How does a small protein hold on to a surface where greasy and polar groups sit side by side? This site, on an FMN-binding protein related to pyridoxamine 5'-phosphate oxidase from Herpetosiphonaceae, mixed prolines and tryptophans with arginines and amide side chains, many of them in loops.

The target sequence was: MMRILAPAEALALLDELSVLRIAGFDQARSASYAVPLAFVRRDQCLLIAIRATGRLAQLLQQQPQGWCIEADQINPDWTFRSVVAQASAQPLADPHIALVALAERYGRNWPQWRPNAPIQAFSLELAAIQGRHKS

The 69-residue minibinder started as: EQEYTFEEVENREGARLREAIVENEKGEIITTWLALVGDKVYQYDEKAKVFKVIKDPLFAELTRAFLLQ

This is the structural model for those sequences.
Amino acid sequence: MMRILAPAEALALLDELSVLRIAGFDQARSASYAVPLAFVRRDQCLLIAIRATGRLAQLLQQQPQGWCIEADQINPDWTFRSVVAQASAQPLADPHIALVALAERYGRNWPQWRPNAPIQAFSLELAAIQGRHKS
Amino acid sequence: EQEYTFEEVENREGARLREAIVENEKGEIITTWLALVGDKVYQYDEKAKVFKVIKDPLFAELTRAFLLQ
């Protein structure tokens, strides 16, 4: 049985999902772009910290709008829970905020950046969130 | 189970290789190397001088995310 989650319920579901995918269109390359991300939810935003010299950081700076995030848990019996939302990026002036939150959420399961690694952090503001649960 | 030397990963087209800080099984904070080769992720074993597959599901999933950015 498929159920559409209320928006607040969909937001809360993100706290139970380990990794999301972020997707968008890379205008400079005229190609779709998608990668997995670790994240921490704070209200209607997701905190992320990524390699400053990587493609995602460049794209979020150049094209902060137009992103989609997706996270799911699909079981062997094809029951599932999923969340999809629109996302827009806002740089965080202090990446420490995101790094502390990520360490709190994932603990020793998250590979940590070296000290002084070039890290850029963002807040992804979510909109049009839609959650689904097939039992 | 496939294991790779450091040189094999460095020379492998399409592989991702990144230094990271991790907590080992003794609770010690160490600097090590993480790699993505094919569809699996690996941690370098300094004593064995090879990358060994990461078997813990959550650590593997997060290592993959770490390497693909």
């Amino acid at each position: 049985m498929m159920r559409i989650l209320a928006p607040a319920e969909a937001l809360a579901l993100l706290d139970e999902l380990s990794v999301l995918r972020i997707a968008g269109f890379d205008q400079a390359r005229s190609a779709s772009y998608a990668v997995p991300l670790a994240f921490v939810r704070r209200d209607q935003c997701l905190l992320i910290a990524i390699r400053a010299t990587g493609r995602l950081a460049q794209l979020l700076q150049q094209q902060p709008q137009g992103w989609c995030i997706e996270a799911d848990q699909i079981n062997p019996d094809w029951t599932f829970r999923s969340v999809v939302a629109q996302a827009s990026a806002q740089p965080l002036a202090d990446p420490h905020i995101a790094l502390v939150a990520l360490a709190e959420r994932y603990g020793r399961n998250w590979p940590q950046w070296r000290p002084n690694a070039p890290i850029q952090a963002f807040s992804l503001e979510l909109a049009a969130i839609q959650g689904r649960h097939k039992s | 189970e496939q294991e790779y030397t450091f040189e094999e990963v460095e020379n492998r087209e399409g592989a991702r290789l990144r230094e990271a800080i991790v907590e080992n099984e003794k609770g010690e904070i160490i600097t090590t190397w993480l790699a993505l080769v094919g569809d699996k992720v690996y941690q370098y074993d300094e004593k064995a001088k090879v990358f060994k597959v990461i078997k813990d599901p959550l650590f593997a999933e997060l290592t993959r995310a770490f390497l693909l950015q």

All structures and effects here came from a structure prediction model and may not reflect real binding. Each trial was compared with the parent sequence, meaning the best design up to that point.

The way I read the prediction, F66M was a large loss for binding. In the binder's second helix, Phe66 had rested against the target's Pro111 and Trp113, whereas the methionine variant could not be placed reliably. A flexible chain was probably a poor substitute for a flat ring between those cyclic side chains.

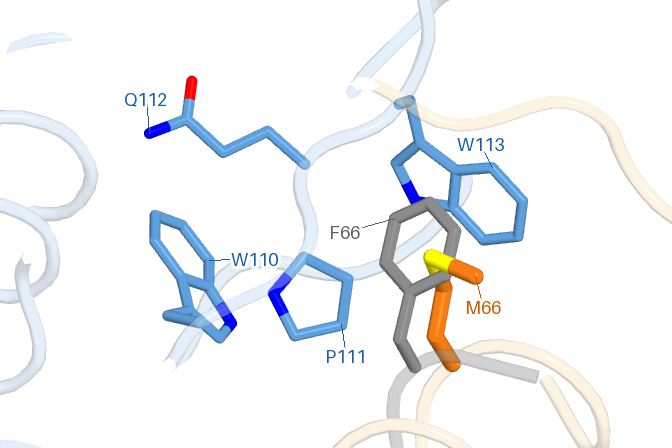
F66M is shown with the old side chain gray, the new one orange, and target residues Trp110, Pro111, Gln112 and Trp113 blue. Dashes in these pictures mark polar contacts in a single prediction; the text goes by what most predictions agree on, which may be fewer bonds.

Predicted binding strength for the F59L variant was far lower than for the parent sequence. Phe59, on the same helix, had touched the target's Asn109 and Pro111. With leucine the binding mode became uncertain, perhaps because a shorter, branched side chain fitted that loop poorly.

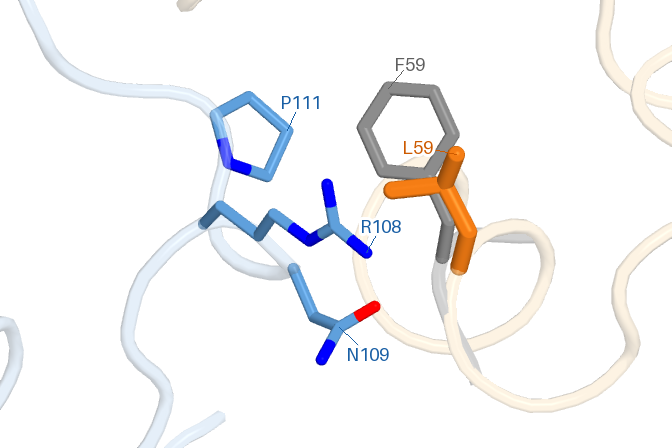
F59L is laid onto the parent's pose beside target Arg108, Asn109 and Pro111.

What L68I did to modelled binding was essentially nothing. Near the helix end, leucine had met the target's Pro36, and isoleucine reached Val35 as well. Either hydrophobic shape seemed acceptable, and Leu68 stayed.

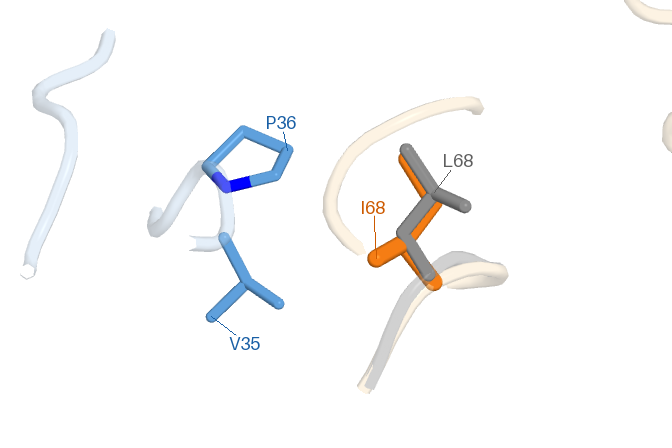
L68I appears with target Val35 and Pro36.

What Q69E did to predicted binding was weaken it sharply. The binder's terminal Gln69 had leaned on target Leu37 and hydrogen-bonded to the backbone of Pro36, but no dependable complex emerged with glutamate. Proline's backbone can only accept a hydrogen bond, so losing the amide donor was a plausible cause.

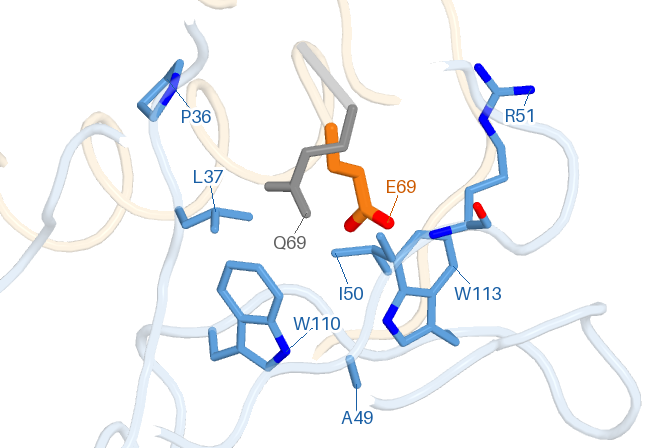
Q69E is overlaid on the parent's pose near target Pro36, Leu37, Ala49, Ile50 and Arg51.

Against the parent sequence, T63I was predicted to make a much poorer binder. Thr63, in the second helix, had only grazed target Pro111, and the isoleucine variant found no convincing placement. So faint a contact did not explain the loss.

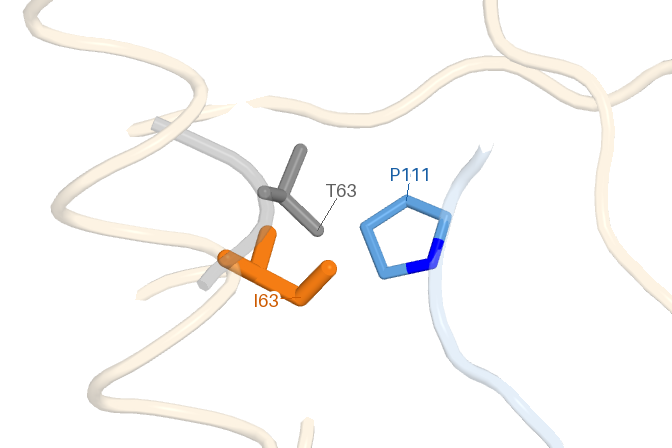
T63I is drawn next to target Pro111.

Consider D56V, which greatly worsened computed binding. Asp56, in a binder loop just ahead of that helix, had brushed target Asn109, and valine left the docking unresolved. Aspartates often stabilize the start of a helix, so the damage may have been within the binder.

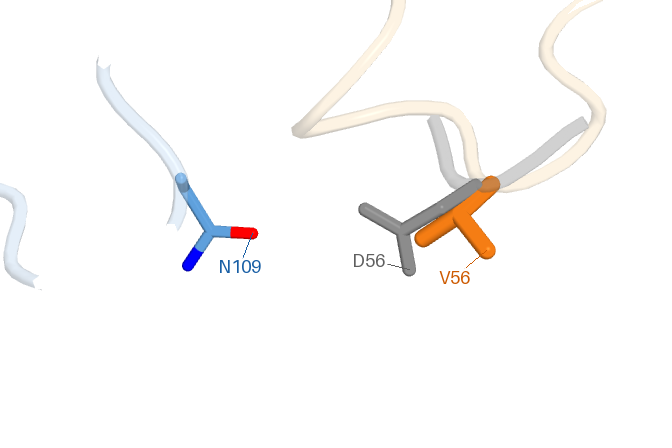
D56V is superimposed on the parent's pose beside target Asn109.

As I read the model, A65I was a gain for binding. Ala65 in the second helix had contacted target Pro36 and Leu37, and isoleucine kept both while extending to Val19. The larger side chain probably filled this nonpolar patch better, although binder residues Ile21, Phe59 and Leu68 lost packing against Gln112, Pro111 and Pro36, respectively. A65I entered the parent sequence.

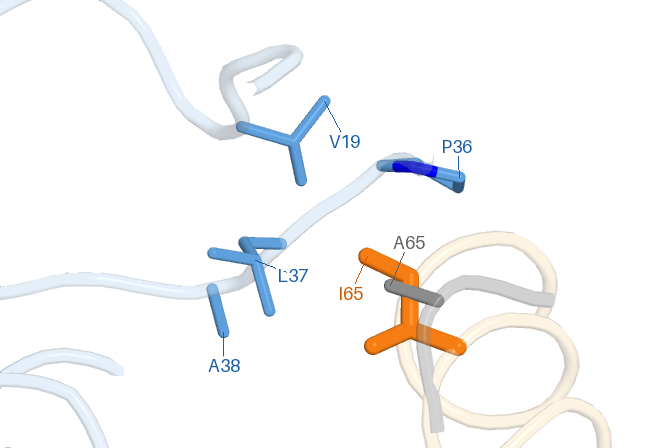
A65I is shown among target Val19, Pro36, Leu37 and Ala38.

Expected binding strength for I21N was lower than for the new parent. On the binder's first strand, both residues made a backbone-to-backbone hydrogen bond with target Gln112, and binder Thr31 gained contact with target Arg114 in the variant. The contacts left the decline unexplained, though isoleucine generally suits a strand better than asparagine does.

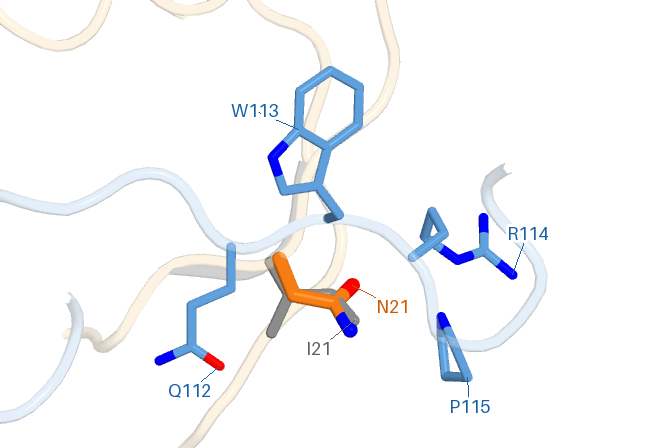
I21N appears alongside target Gln112, Trp113, Arg114 and Pro115.

What E61Y did to predicted binding, relative to the parent, was reduce it severely. Tyrosine lay against target Val19 just as the helix's glutamate had, and the binder added contacts elsewhere with target Pro111, Trp113 and Arg114. Nothing there accounted for the drop, although the ring may have been too bulky for this spot.

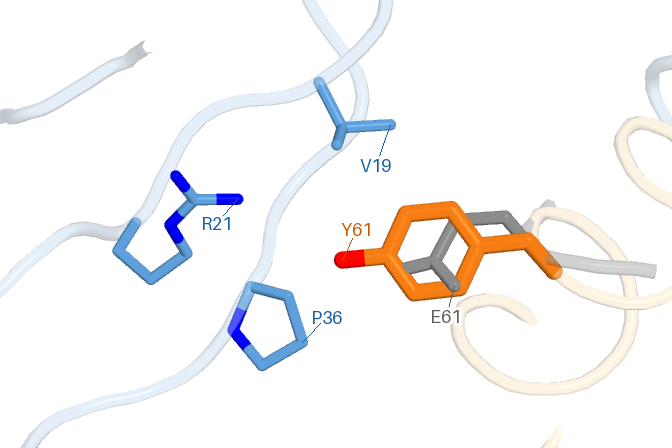
E61Y is drawn with target Val19, Arg21 and Pro36.

The modelled effect of I29K on binding was to strengthen it. Ile29, on the binder's second strand, had made no consistent contact, while lysine just reached target Gln112. Binder Phe66 meanwhile lost its contact with that glutamine. A polar side chain may have suited the interface rim better, though the contacts offered little evidence. The mutation was kept.

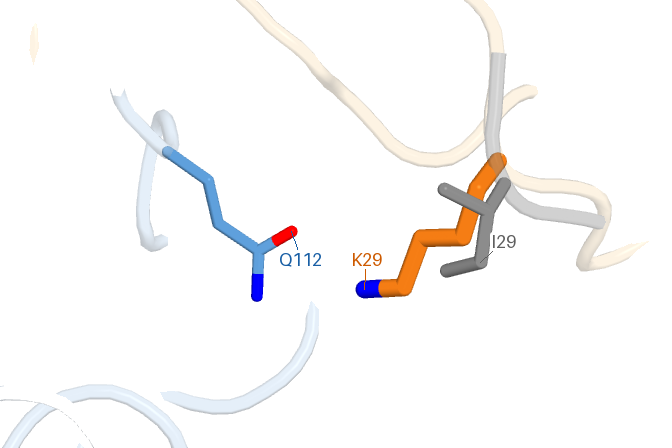
I29K is shown beside target Gln112.

Against the parent sequence, F66L was predicted to yield a poorer binder. Leucine still touched target Pro111 and Trp113, but the surrounding packing shifted: binder Leu62 gained Pro111 as Leu34 lost it, and Ile21 reached target Pro115. Together with the methionine result, this suggested that position 66 needed an aromatic ring and that hydrophobicity alone fell short.

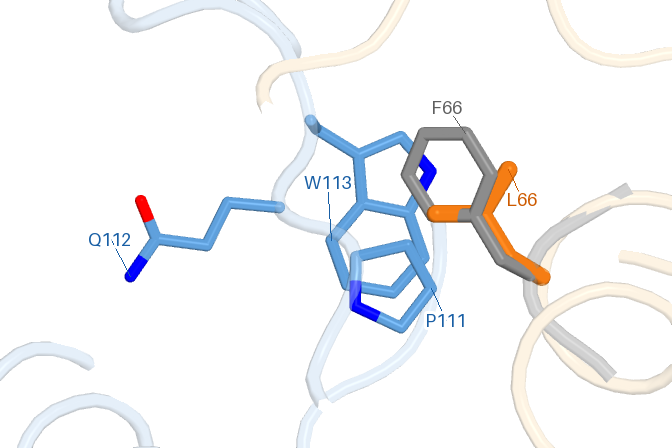
F66L appears with target Pro111, Gln112 and Trp113.

Take L58E, which improved computed binding. Early in the second helix, leucine had simply rested on target Asn109. Glutamate kept that contact and added a hydrogen bond, plausibly a better match for a polar partner. Binder Ile65 also gained target Ala38, and Phe66 gained Trp110 and Gln112, while Gln69 lost a hydrogen bond to the backbone of target Arg51. L58E was carried forward.

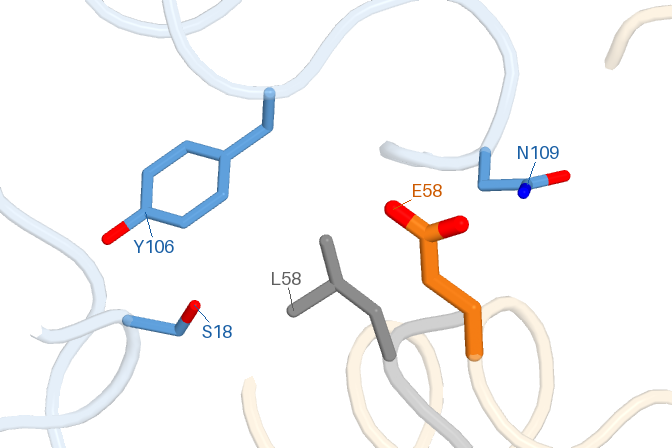
L58E is drawn near target Ser18, Tyr106 and Asn109.

The way I saw the prediction, R18A, F59K and E61A together were a gain for binding. Arg18, on the first strand, had touched target Trp113 but sat near the positive Arg51, and alanine gave up both the contact and the likely repulsion. On the helix, Lys59 met target Asn109 as phenylalanine had, so a ring was apparently dispensable there, and Ala61 dropped a marginal contact with Val19. Binder Glu58 lost its hydrogen bond to Asn109. Charge relief was an attractive explanation, but none of these mutations was tested alone. All three joined the parent sequence.

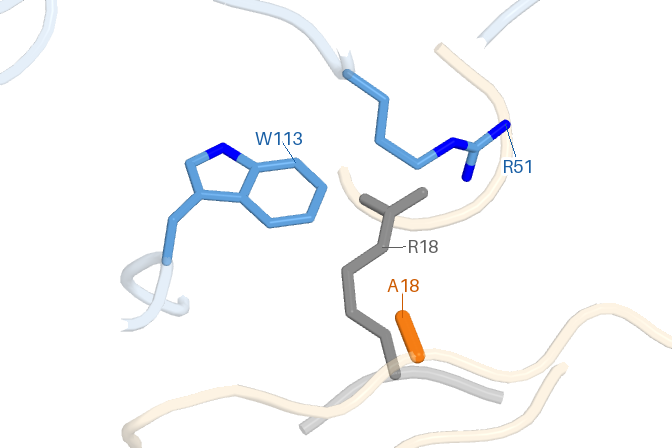
R18A is shown with target Arg51 and Trp113.

Modelled binding strength for A20T was far lower than for the parent. Ala20, on the first strand, had lightly touched target Pro111 and Gln112, and threonine hydrogen-bonded to the Gln112 backbone. Binder Glu58 gained hydrogen bonds to target Ser18 and Asn109, yet Glu23, Glu58 and Ile65 lost packing against Arg108, Asn109 and Ala38, respectively. The larger residue may have nudged the binder out of its close fit.

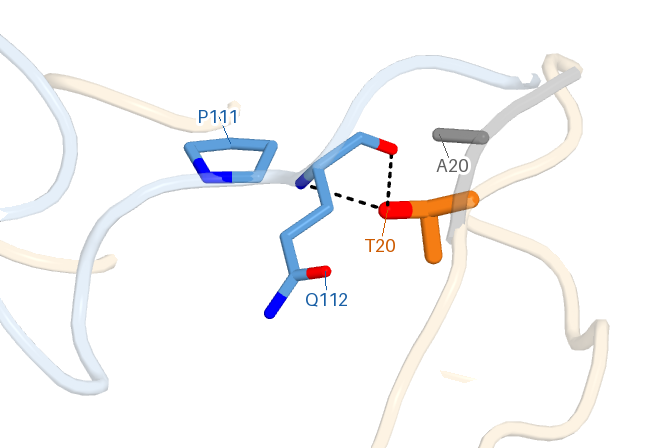
A20T appears beside target Pro111 and Gln112.

What T31E, E58L and F66E jointly did to expected binding was reduce it greatly. On the second strand, Glu31 lost threonine's contact with target Arg114, while in the helix Leu58 added Tyr106 to its contact with Asn109. Phe66 had spanned target Trp110 through Trp113, but glutamate retained only Trp113. Binder Ile65 let go of Trp110, and Gln69 traded Leu37 and a hydrogen bond to the Ala38 backbone for contact with Arg51. Replacing the ring with a charge was a likely contributor, though this trial could not apportion blame.

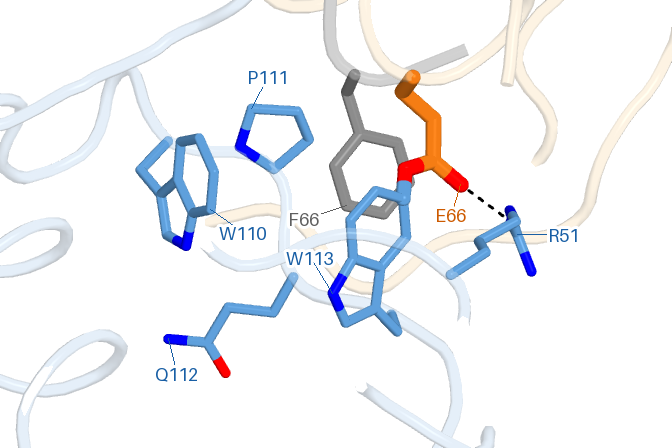
F66E is drawn among target Arg51, Trp110, Pro111, Gln112 and Trp113.

What I21Y did to predicted binding was weaken it. The strand's backbone hydrogen bond to target Gln112 survived, but side-chain packing moved from Gln112 to Arg114 and Pro115. As with asparagine, keeping that bond was not enough, which hinted at a preference for isoleucine's compact, branched shape.

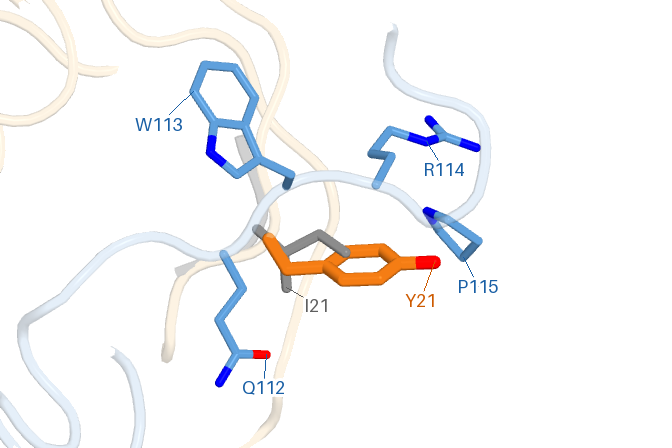
I21Y is shown alongside target Gln112, Trp113, Arg114 and Pro115.

The best design overall carried R18A, I29K, L58E, F59K, E61A and A65I. Its interface was modelled with confidence, and it was predicted to bind far better than the starting design.

Its sequence was: EQEYTFEEVENREGARLAEAIVENEKGEKITTWLALVGDKVYQYDEKAKVFKVIKDPEKAALTRIFLLQ

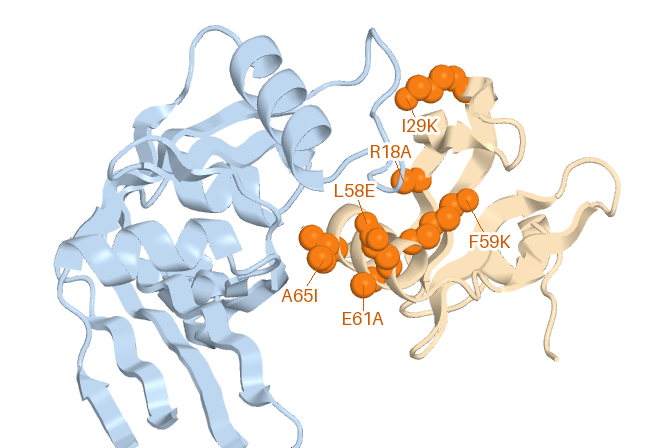
The whole final complex shows the target in pale blue, the binder in pale orange, and side chains changed from the start as orange spheres.

For this target, the predictions favored a helix with a hydrophobic face: an aromatic ring at binder position 66 against target Trp110 through Trp113, isoleucine at 65 over Val19, Pro36 and Leu37, and Leu62, which was never varied, against Tyr106 and Trp110. Polar residues flanked that face, with glutamate at 58 beside target Asn109 and glutamine at 69 hydrogen-bonding to the backbone of Ala38 and Ala49. On the binder's strands, they favored a small residue at 20, isoleucine at 21 paired with target Gln112, and lysine at 29. Removing the positive charge at 18, near target Arg51, may also have helped.

The models argued against replacing Phe66 with a nonaromatic residue, putting an acid at 69, adding bulk at 20, 61 or 63, and placing valine at 56 or leucine at 59. Extra contacts or hydrogen bonds alone were no guarantee of stronger predicted binding.